Interviewer: What is the target, and where does the binder sit?

Designer: It is a bacterial protein containing a ubiquitin-like domain. Our nanobody is modelled against a helical stretch and the neighbouring strands and loops. All structures and binding effects here come from computer predictions, with nothing measured.

Interviewer: The target sequence is MENDNGKEKADKDDNKIELEFVTTGGDLTDTFPENQPLHALKRQVMQRLGLDPSQADQFTVLRDGVELDESKKLSELGLTAGTVLFIERREVVKV

The starting nanobody, numbered sequentially rather than by an antibody scheme, is EVQLVESGGGLVQAGGSLRLSCVASGITISSNFMAWYRQPPGNERDWVATIYKGLTDYADSVKGRFTVSRDNAKNTLYLQMNSLEPEDTATYYCWDPDSQIWGQGTLVTVSS

Folding the sequences together gives this model.
Amino acid sequence: MENDNGKEKADKDDNKIELEFVTTGGDLTDTFPENQPLHALKRQVMQRLGLDPSQADQFTVLRDGVELDESKKLSELGLTAGTVLFIERREVVKV
Amino acid sequence: EVQLVESGGGLVQAGGSLRLSCVASGITISSNFMAWYRQPPGNERDWVATIYKGLTDYADSVKGRFTVSRDNAKNTLYLQMNSLEPEDTATYYCWDPDSQIWGQGTLVTVSS
Repeated sequence: MENDNGKEKADKDDNKIELEFVTTGGDLTDTFPENQPLHALKRQVMQRLGLDPSQADQFTVLRDGVELDESKKLSELGLTAGTVLFIERREVVKV
Repeated sequence: EVQLVESGGGLVQAGGSLRLSCVASGITISSNFMAWYRQPPGNERDWVATIYKGLTDYADSVKGRFTVSRDNAKNTLYLQMNSLEPEDTATYYCWDPDSQIWGQGTLVTVSS
């Protein structure tokens, strides 16, 4: 195990949180900076999973089936490490 | 190997302007989600702006004053900062979410 050793956690280092995103394009578990709004992270995750980030307004982010306020920073949403979030299309009857 | 190198920081008076640059290697910024963050002295790093192709997004505190752009031929990301205020004082970082690589940062100090 000769991989990274980025363990220097100074007070100016970004707080990061491990989250799992579940989408129809796949699942992604990673650590993310907490001081970003959820809507920005939604677009990033969509792009990484092969979804089109320009369509992000058509998708919502859910925790336990409840839509989160995407204008909030991750640090303001009461998330804990390992929280599972779903990214799902808002309009289930869209064809 | 991904590398990001920020530059363009300095001391500027309130109301002034600066343009920051981030030169990338090991990635092609035109195909990546790219972001600017800033870390005020004694505080955590905060999101400032994101660009992906023609899509841009900004923190409310900088909307209308800052513009993110890119020059694909130079593989360089820019942050144009206008109407600077003392609360904009911070070390500014560019960030590549895919590789999770930060640049070294460039310090902007806005004096009143």

How do they meet?

Designer: The nanobody's framework lies along target residues Pro33 to Ala40, with Trp47 pairing backbones with the target's Asn35. CDR1 and CDR2 face the target's helix around Arg43 and the loop at Pro53, while CDR3 reaches its Asp30, Thr31, Pro33 and Gln44. Each step is compared with the working design, the best so far.

Interviewer: What does p.Tyr52Phe do in CDR2?

Designer: Predicted affinity is essentially unchanged, so Tyr52 stays. Both rings pack against the target's Gln47 and Pro53, suggesting that the hydroxyl adds little. Elsewhere, binder Glu44 loses its hydrogen bond to target Asn15.

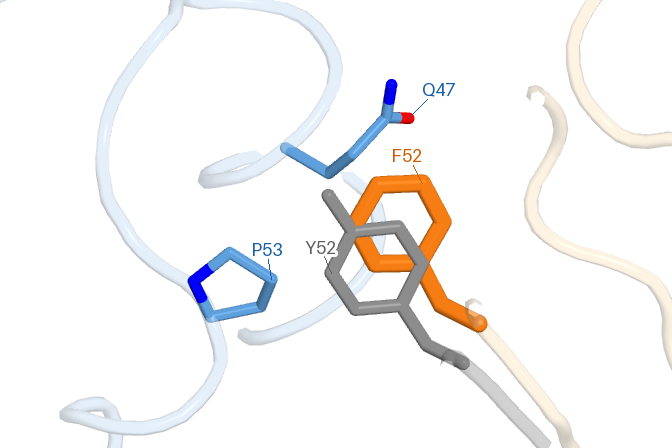
p.Tyr52Phe beside target Gln47 and Pro53, with the old side chain gray, the new one orange and target residues blue. Dashes in these pictures mark polar contacts in a single prediction; a bond that most other predictions lack is treated as absent in the text.

Interviewer: And p.Pro97Glu, in CDR3?

Designer: It is predicted to destabilize the complex. Proline rests against the target's Gln44, whereas the glutamate variant has no reliable pose. A flexible, charged residue may be a poor replacement for a ring that restrains the loop.

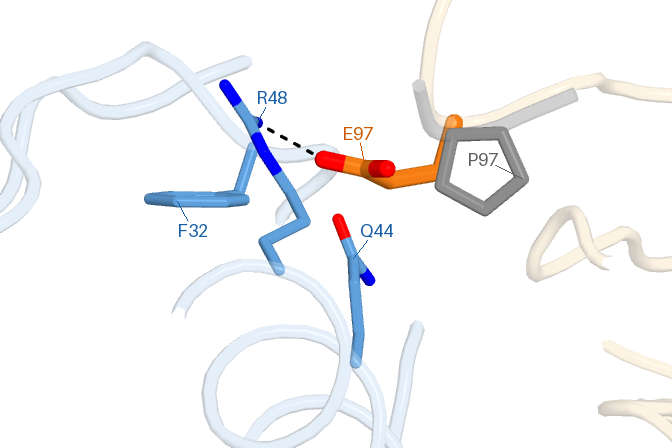
p.Pro97Glu with target Phe32, Gln44 and Arg48.

Interviewer: How about p.Asp57Ser + p.Trp95Thr?

Designer: Predicted affinity decreases. In CDR2, Asp57 hydrogen-bonds to target His39 and forms a salt bridge with Arg43; in CDR3, Trp95 covers target Pro33. The variant cannot be placed confidently, and this step alone cannot separate the lost charge from the lost ring.

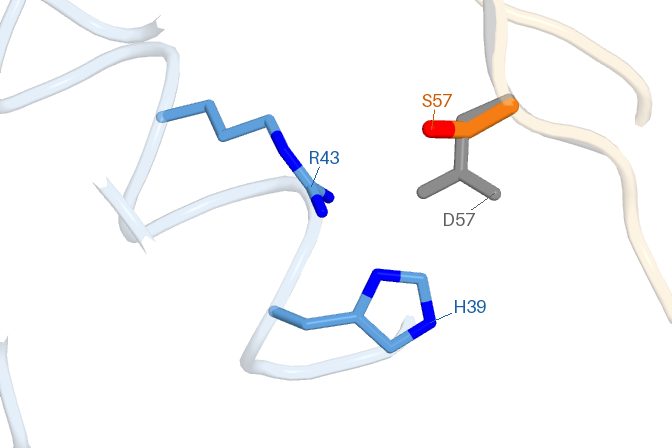
p.Asp57Ser laid onto the earlier design's pose, with target His39 and Arg43.

Interviewer: What happens with p.Pro97Ala?

Designer: This is predicted to destabilize the complex, leaving the pose uncertain. Since uncharged alanine and charged glutamate both fall short, proline's rigidity or its fit against target Gln44 probably matters here.

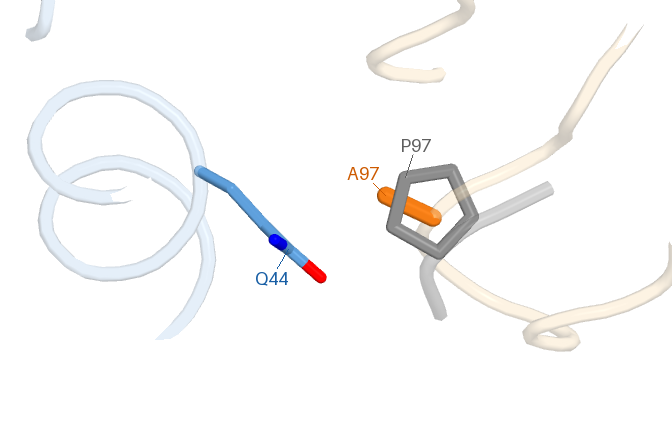
p.Pro97Ala with target Gln44.

Interviewer: And p.Asp57Asn?

Designer: Predicted affinity decreases, and no dependable pose emerges. Asparagine has roughly aspartate's shape and can hydrogen-bond, but cannot form a salt bridge with target Arg43. That points to the negative charge as the useful feature.

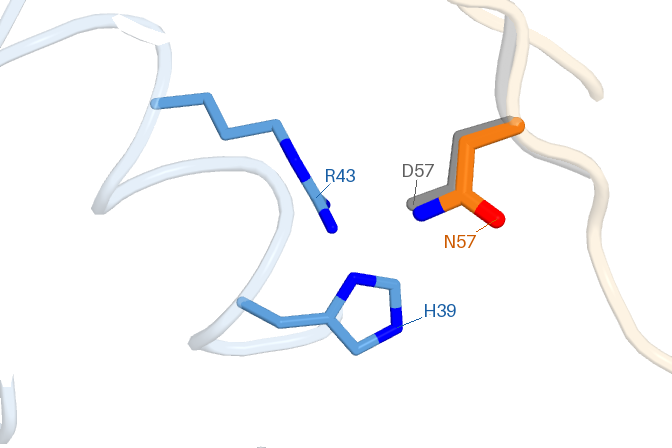
p.Asp57Asn laid onto the earlier design's pose, with target His39 and Arg43.

Interviewer: What about p.Asp57Ser alone?

Designer: By itself it is predicted to destabilize the complex, with an unresolved binding arrangement. Serine is shorter and neutral, so the result again fits a need for an acid facing target Arg43.

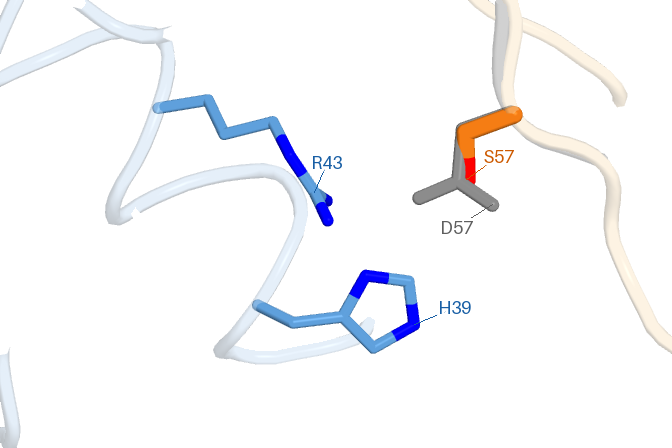
p.Asp57Ser laid onto the earlier design's pose, near target His39 and Arg43.

Interviewer: In CDR1, what does p.Phe33Trp do?

Designer: Predicted affinity decreases. Phenylalanine lies against Arg43, Gln44 and Gln47 on the target's helix. The larger indole may crowd that surface, although the variant's pose is too uncertain to show it.

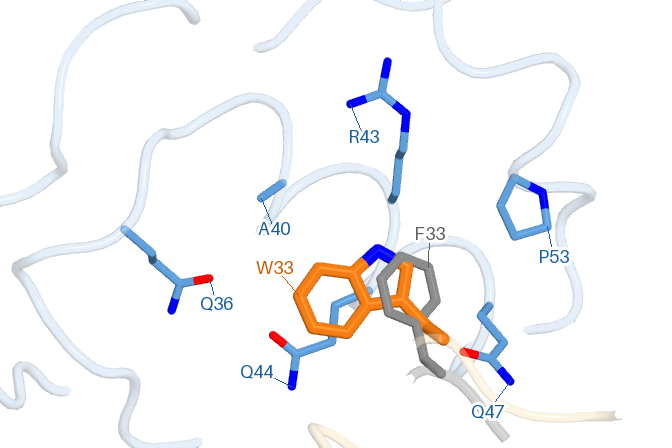
p.Phe33Trp with target residues including Arg43, Gln44 and Gln47.

Interviewer: And p.Trp95Pro?

Designer: The substitution is predicted to destabilize the complex, and no convincing pose is found. Tryptophan offers target Pro33 a broad aromatic face, a common partner for proline. Removing it probably costs packing, and the new proline could also distort the binder's backbone.

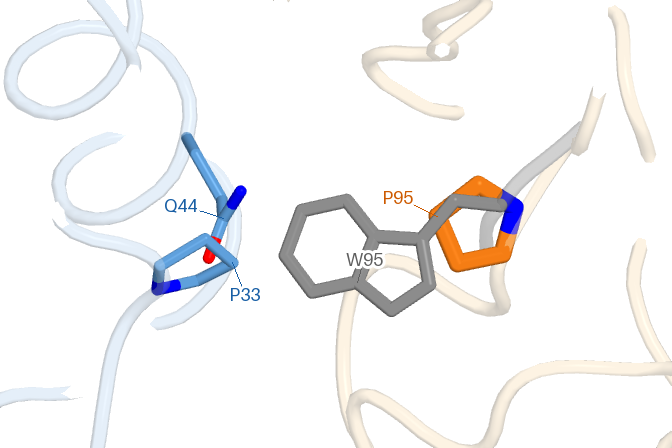
p.Trp95Pro with target Pro33 and Gln44.

Interviewer: Further along CDR3, how does p.Gln100Tyr fare?

Designer: Predicted affinity decreases. Glutamine hydrogen-bonds to the target's Asp30 and the backbone of Thr31. The tyrosine variant lacks a trustworthy pose; perhaps its long ring puts the hydroxyl beyond those partners.

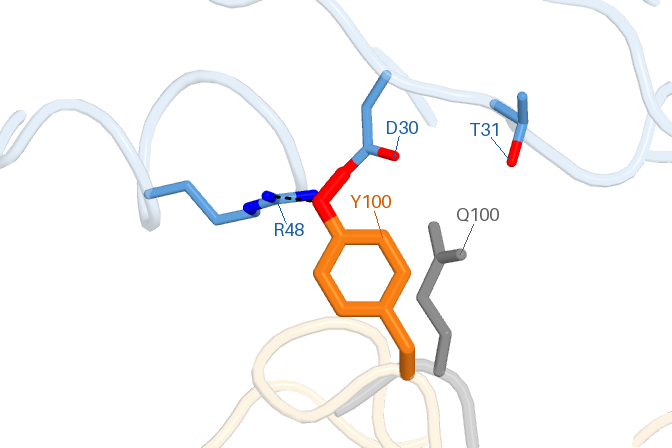
p.Gln100Tyr with target Asp30, Thr31 and Arg48.

Interviewer: What about p.Trp95Thr alone?

Designer: It is predicted to destabilize the complex, with the placement again in doubt. Small, branched threonine presumably cannot cover target Pro33 as tryptophan does. So each half of the earlier pairing with p.Asp57Ser is unfavorable separately.

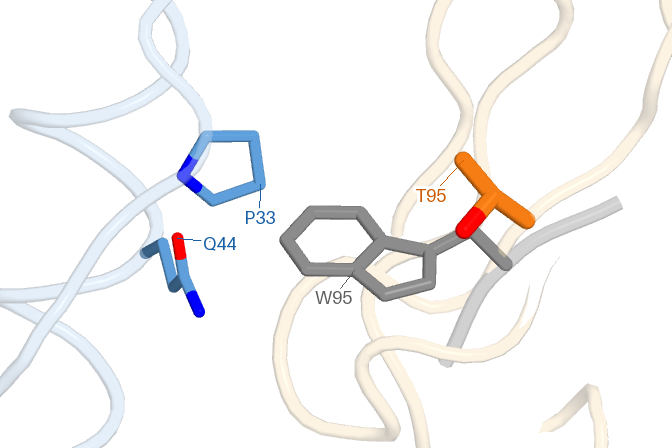
p.Trp95Thr with target Pro33 and Gln44.

Interviewer: And p.Phe33His + p.Trp95Leu?

Designer: Together they decrease predicted affinity and give no reliable pose. A more polar ring replaces the one against the target's helix, and an aliphatic side chain replaces the indole on target Pro33. Losing tryptophan would fit the earlier results, but neither substitution is isolated.

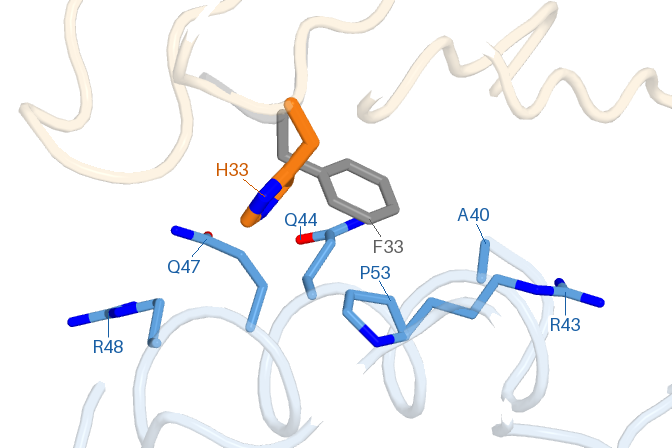
p.Phe33His laid onto the earlier design's pose, with target residues including Arg43, Gln44 and Gln47.

Interviewer: What does p.Gln100His do?

Designer: Predicted affinity increases, and this becomes the working design. Histidine keeps a hydrogen bond to target Asp30 and also packs against it, although the bond to Thr31's backbone disappears, as does binder Glu44's bond to target Asn15. A compact ring with polar nitrogens may fit this strand better than either glutamine or tyrosine.

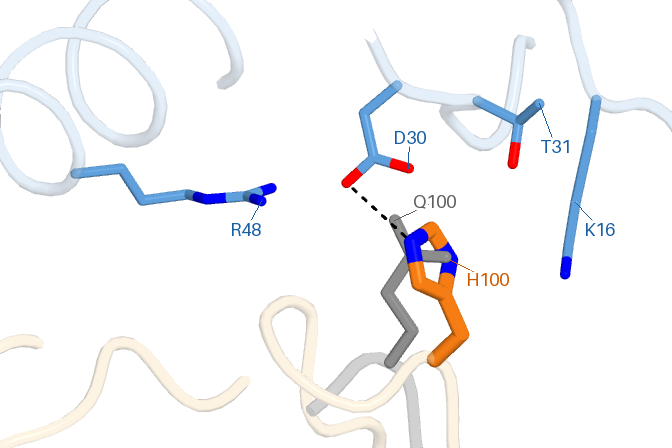
p.Gln100His with target Lys16, Asp30, Thr31 and Arg48.

Interviewer: On that background, how about p.Tyr52Leu?

Designer: It is predicted to destabilize the complex, so Tyr52 remains. Leucine still touches target Gln47 and Pro53, but binder Phe33, which contacts both in the working design, loses them. The aromatic ring at 52 may help position Phe33.

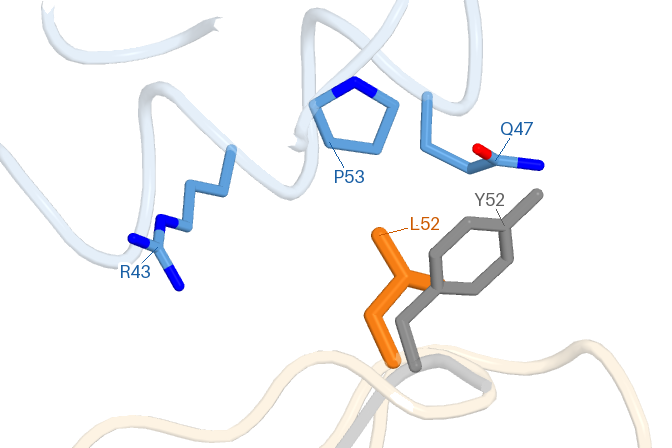
p.Tyr52Leu with target Arg43, Gln47 and Pro53.

Interviewer: And p.Phe33Trp + p.Tyr52Glu?

Designer: Predicted affinity decreases sharply, with no credible pose. Both original rings pack against target Gln47 and Pro53. Extra bulk beside a new charge may suit that patch poorly, though glutamate's own share is unknown.

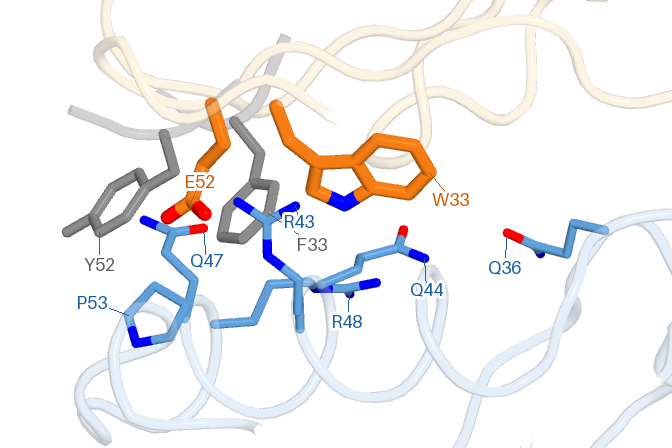
p.Phe33Trp + p.Tyr52Glu with target residues including Arg43, Gln47 and Pro53.

Interviewer: What about p.Phe33Ser + p.Tyr52Leu?

Designer: The pair is predicted to stabilize the complex greatly, and both substitutions enter the working design. Ser33 only grazes target Gln44 and Gln47, while Leu52 packs against Arg43 as well as Gln47 and Pro53. Binder Lys53 gains a backbone hydrogen bond to target Gln47, though Asp57 loses its bond to target His39.

Leucine was unfavorable beside Phe33, so its effect appears to depend on its neighbour. Shrinking residue 33 may let CDR2 settle against the helix, but serine is untested alone.

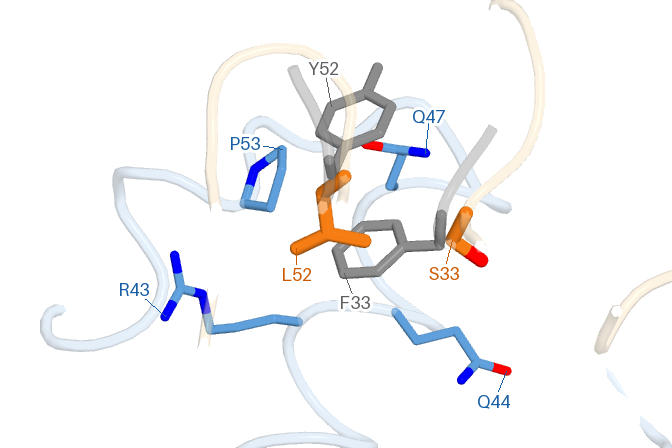
p.Phe33Ser + p.Tyr52Leu with target Arg43, Gln44, Gln47 and Pro53.

Interviewer: How does p.Asn32Ser + p.Leu55Ile compare?

Designer: Predicted affinity decreases, so neither is kept. In CDR1, Asn32 brushes target Gln47, while serine makes no lasting contact. In CDR2, Ile55 retains leucine's packing on target Pro53 and Ser54 and adds Arg43. Binder Asp57 regains its bond to target His39, but Lys53 loses its backbone bond to Gln47. That trade may be unfavorable, though I cannot assign it to either substitution.

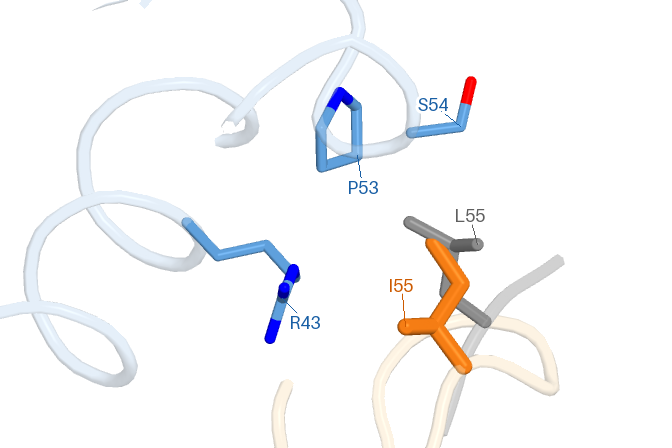
p.Leu55Ile with target Arg43, Pro53 and Ser54.

Interviewer: And p.Asp98Pro, in CDR3?

Designer: A large decrease in affinity is predicted, and the pose becomes uncertain. Asp98 forms a salt bridge with target Arg48 in the working design. Proline removes that charge and, directly after Pro97, may force an awkward loop shape.

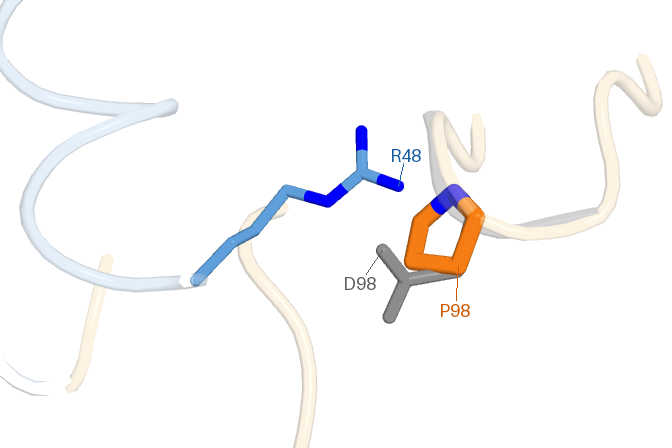
p.Asp98Pro laid onto the earlier design's pose, with target Arg48.

Interviewer: What does p.Leu55Glu do?

Designer: It is predicted to destabilize the complex. Glutamate makes a salt bridge with target Arg43 and still touches Ser54, but gives up leucine's packing on Pro53. With binder Asp57 already paired to that arginine, a second acid may not repay the lost nonpolar contact.

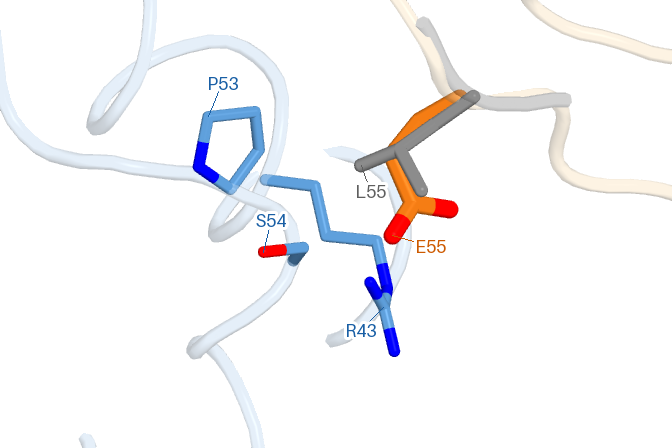
p.Leu55Glu with target Arg43, Pro53 and Ser54.

Interviewer: And p.Ser99Asn, in CDR3?

Designer: Predicted affinity increases, and the working design takes it up. Neither serine nor asparagine holds a steady contact with the target. Binder Thr50 gains packing on target Gln44, while Pro97 loses it and Leu52 leaves target Pro53. These shifts do not clearly explain the gain; an effect on loop shape is possible.

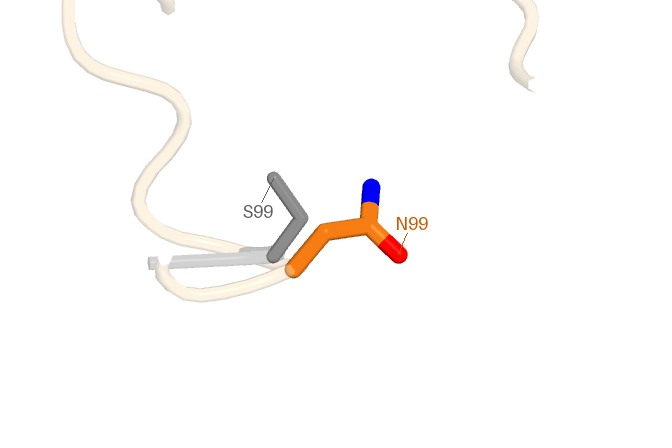
p.Ser99Asn, with no target residue close enough to be drawn.

Interviewer: Which design comes out best overall?

Designer: The one carrying p.Phe33Ser + p.Tyr52Leu + p.Ser99Asn + p.Gln100His. Its predicted affinity is far above the starting design's, and its interface is modelled with confidence.

Its sequence is EVQLVESGGGLVQAGGSLRLSCVASGITISSNSMAWYRQPPGNERDWVATILKGLTDYADSVKGRFTVSRDNAKNTLYLQMNSLEPEDTATYYCWDPDNHIWGQGTLVTVSS

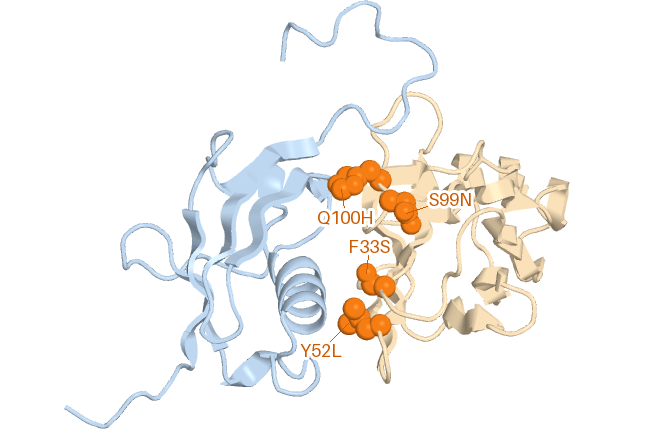
The whole final complex, with the target pale blue, the binder pale orange and side chains that differ from the start as orange spheres.

Interviewer: What does this target want from a binder?

Designer: The predictions favor acids at binder positions 57 and 98, facing target Arg43 and Arg48, a broad aromatic at 95 over target Pro33, and histidine at 100 bonding to target Asp30 and Thr31. Along the helix they favor small Ser33 together with Leu52, with Lys53's backbone reaching target Gln47 and nonpolar Leu55 covering target Pro53. In CDR3 they prefer Pro97 and Asn99, possibly for loop shape.

The framework also carries the modelled interface, although no step varies it. Glu44, Arg45 and Trp47 hydrogen-bond to target Asn35, Asp46 pairs with target Lys73, and Tyr37 and Trp102 pack on target Pro33.

The predictions disfavor removing the charge at binder position 57 or 98, shrinking Trp95, putting tryptophan at 33 or tyrosine at 100, and trading Leu55's packing for another salt bridge. They also suggest choosing positions 33 and 52 together, because leucine at 52 is favored beside serine but not beside phenylalanine.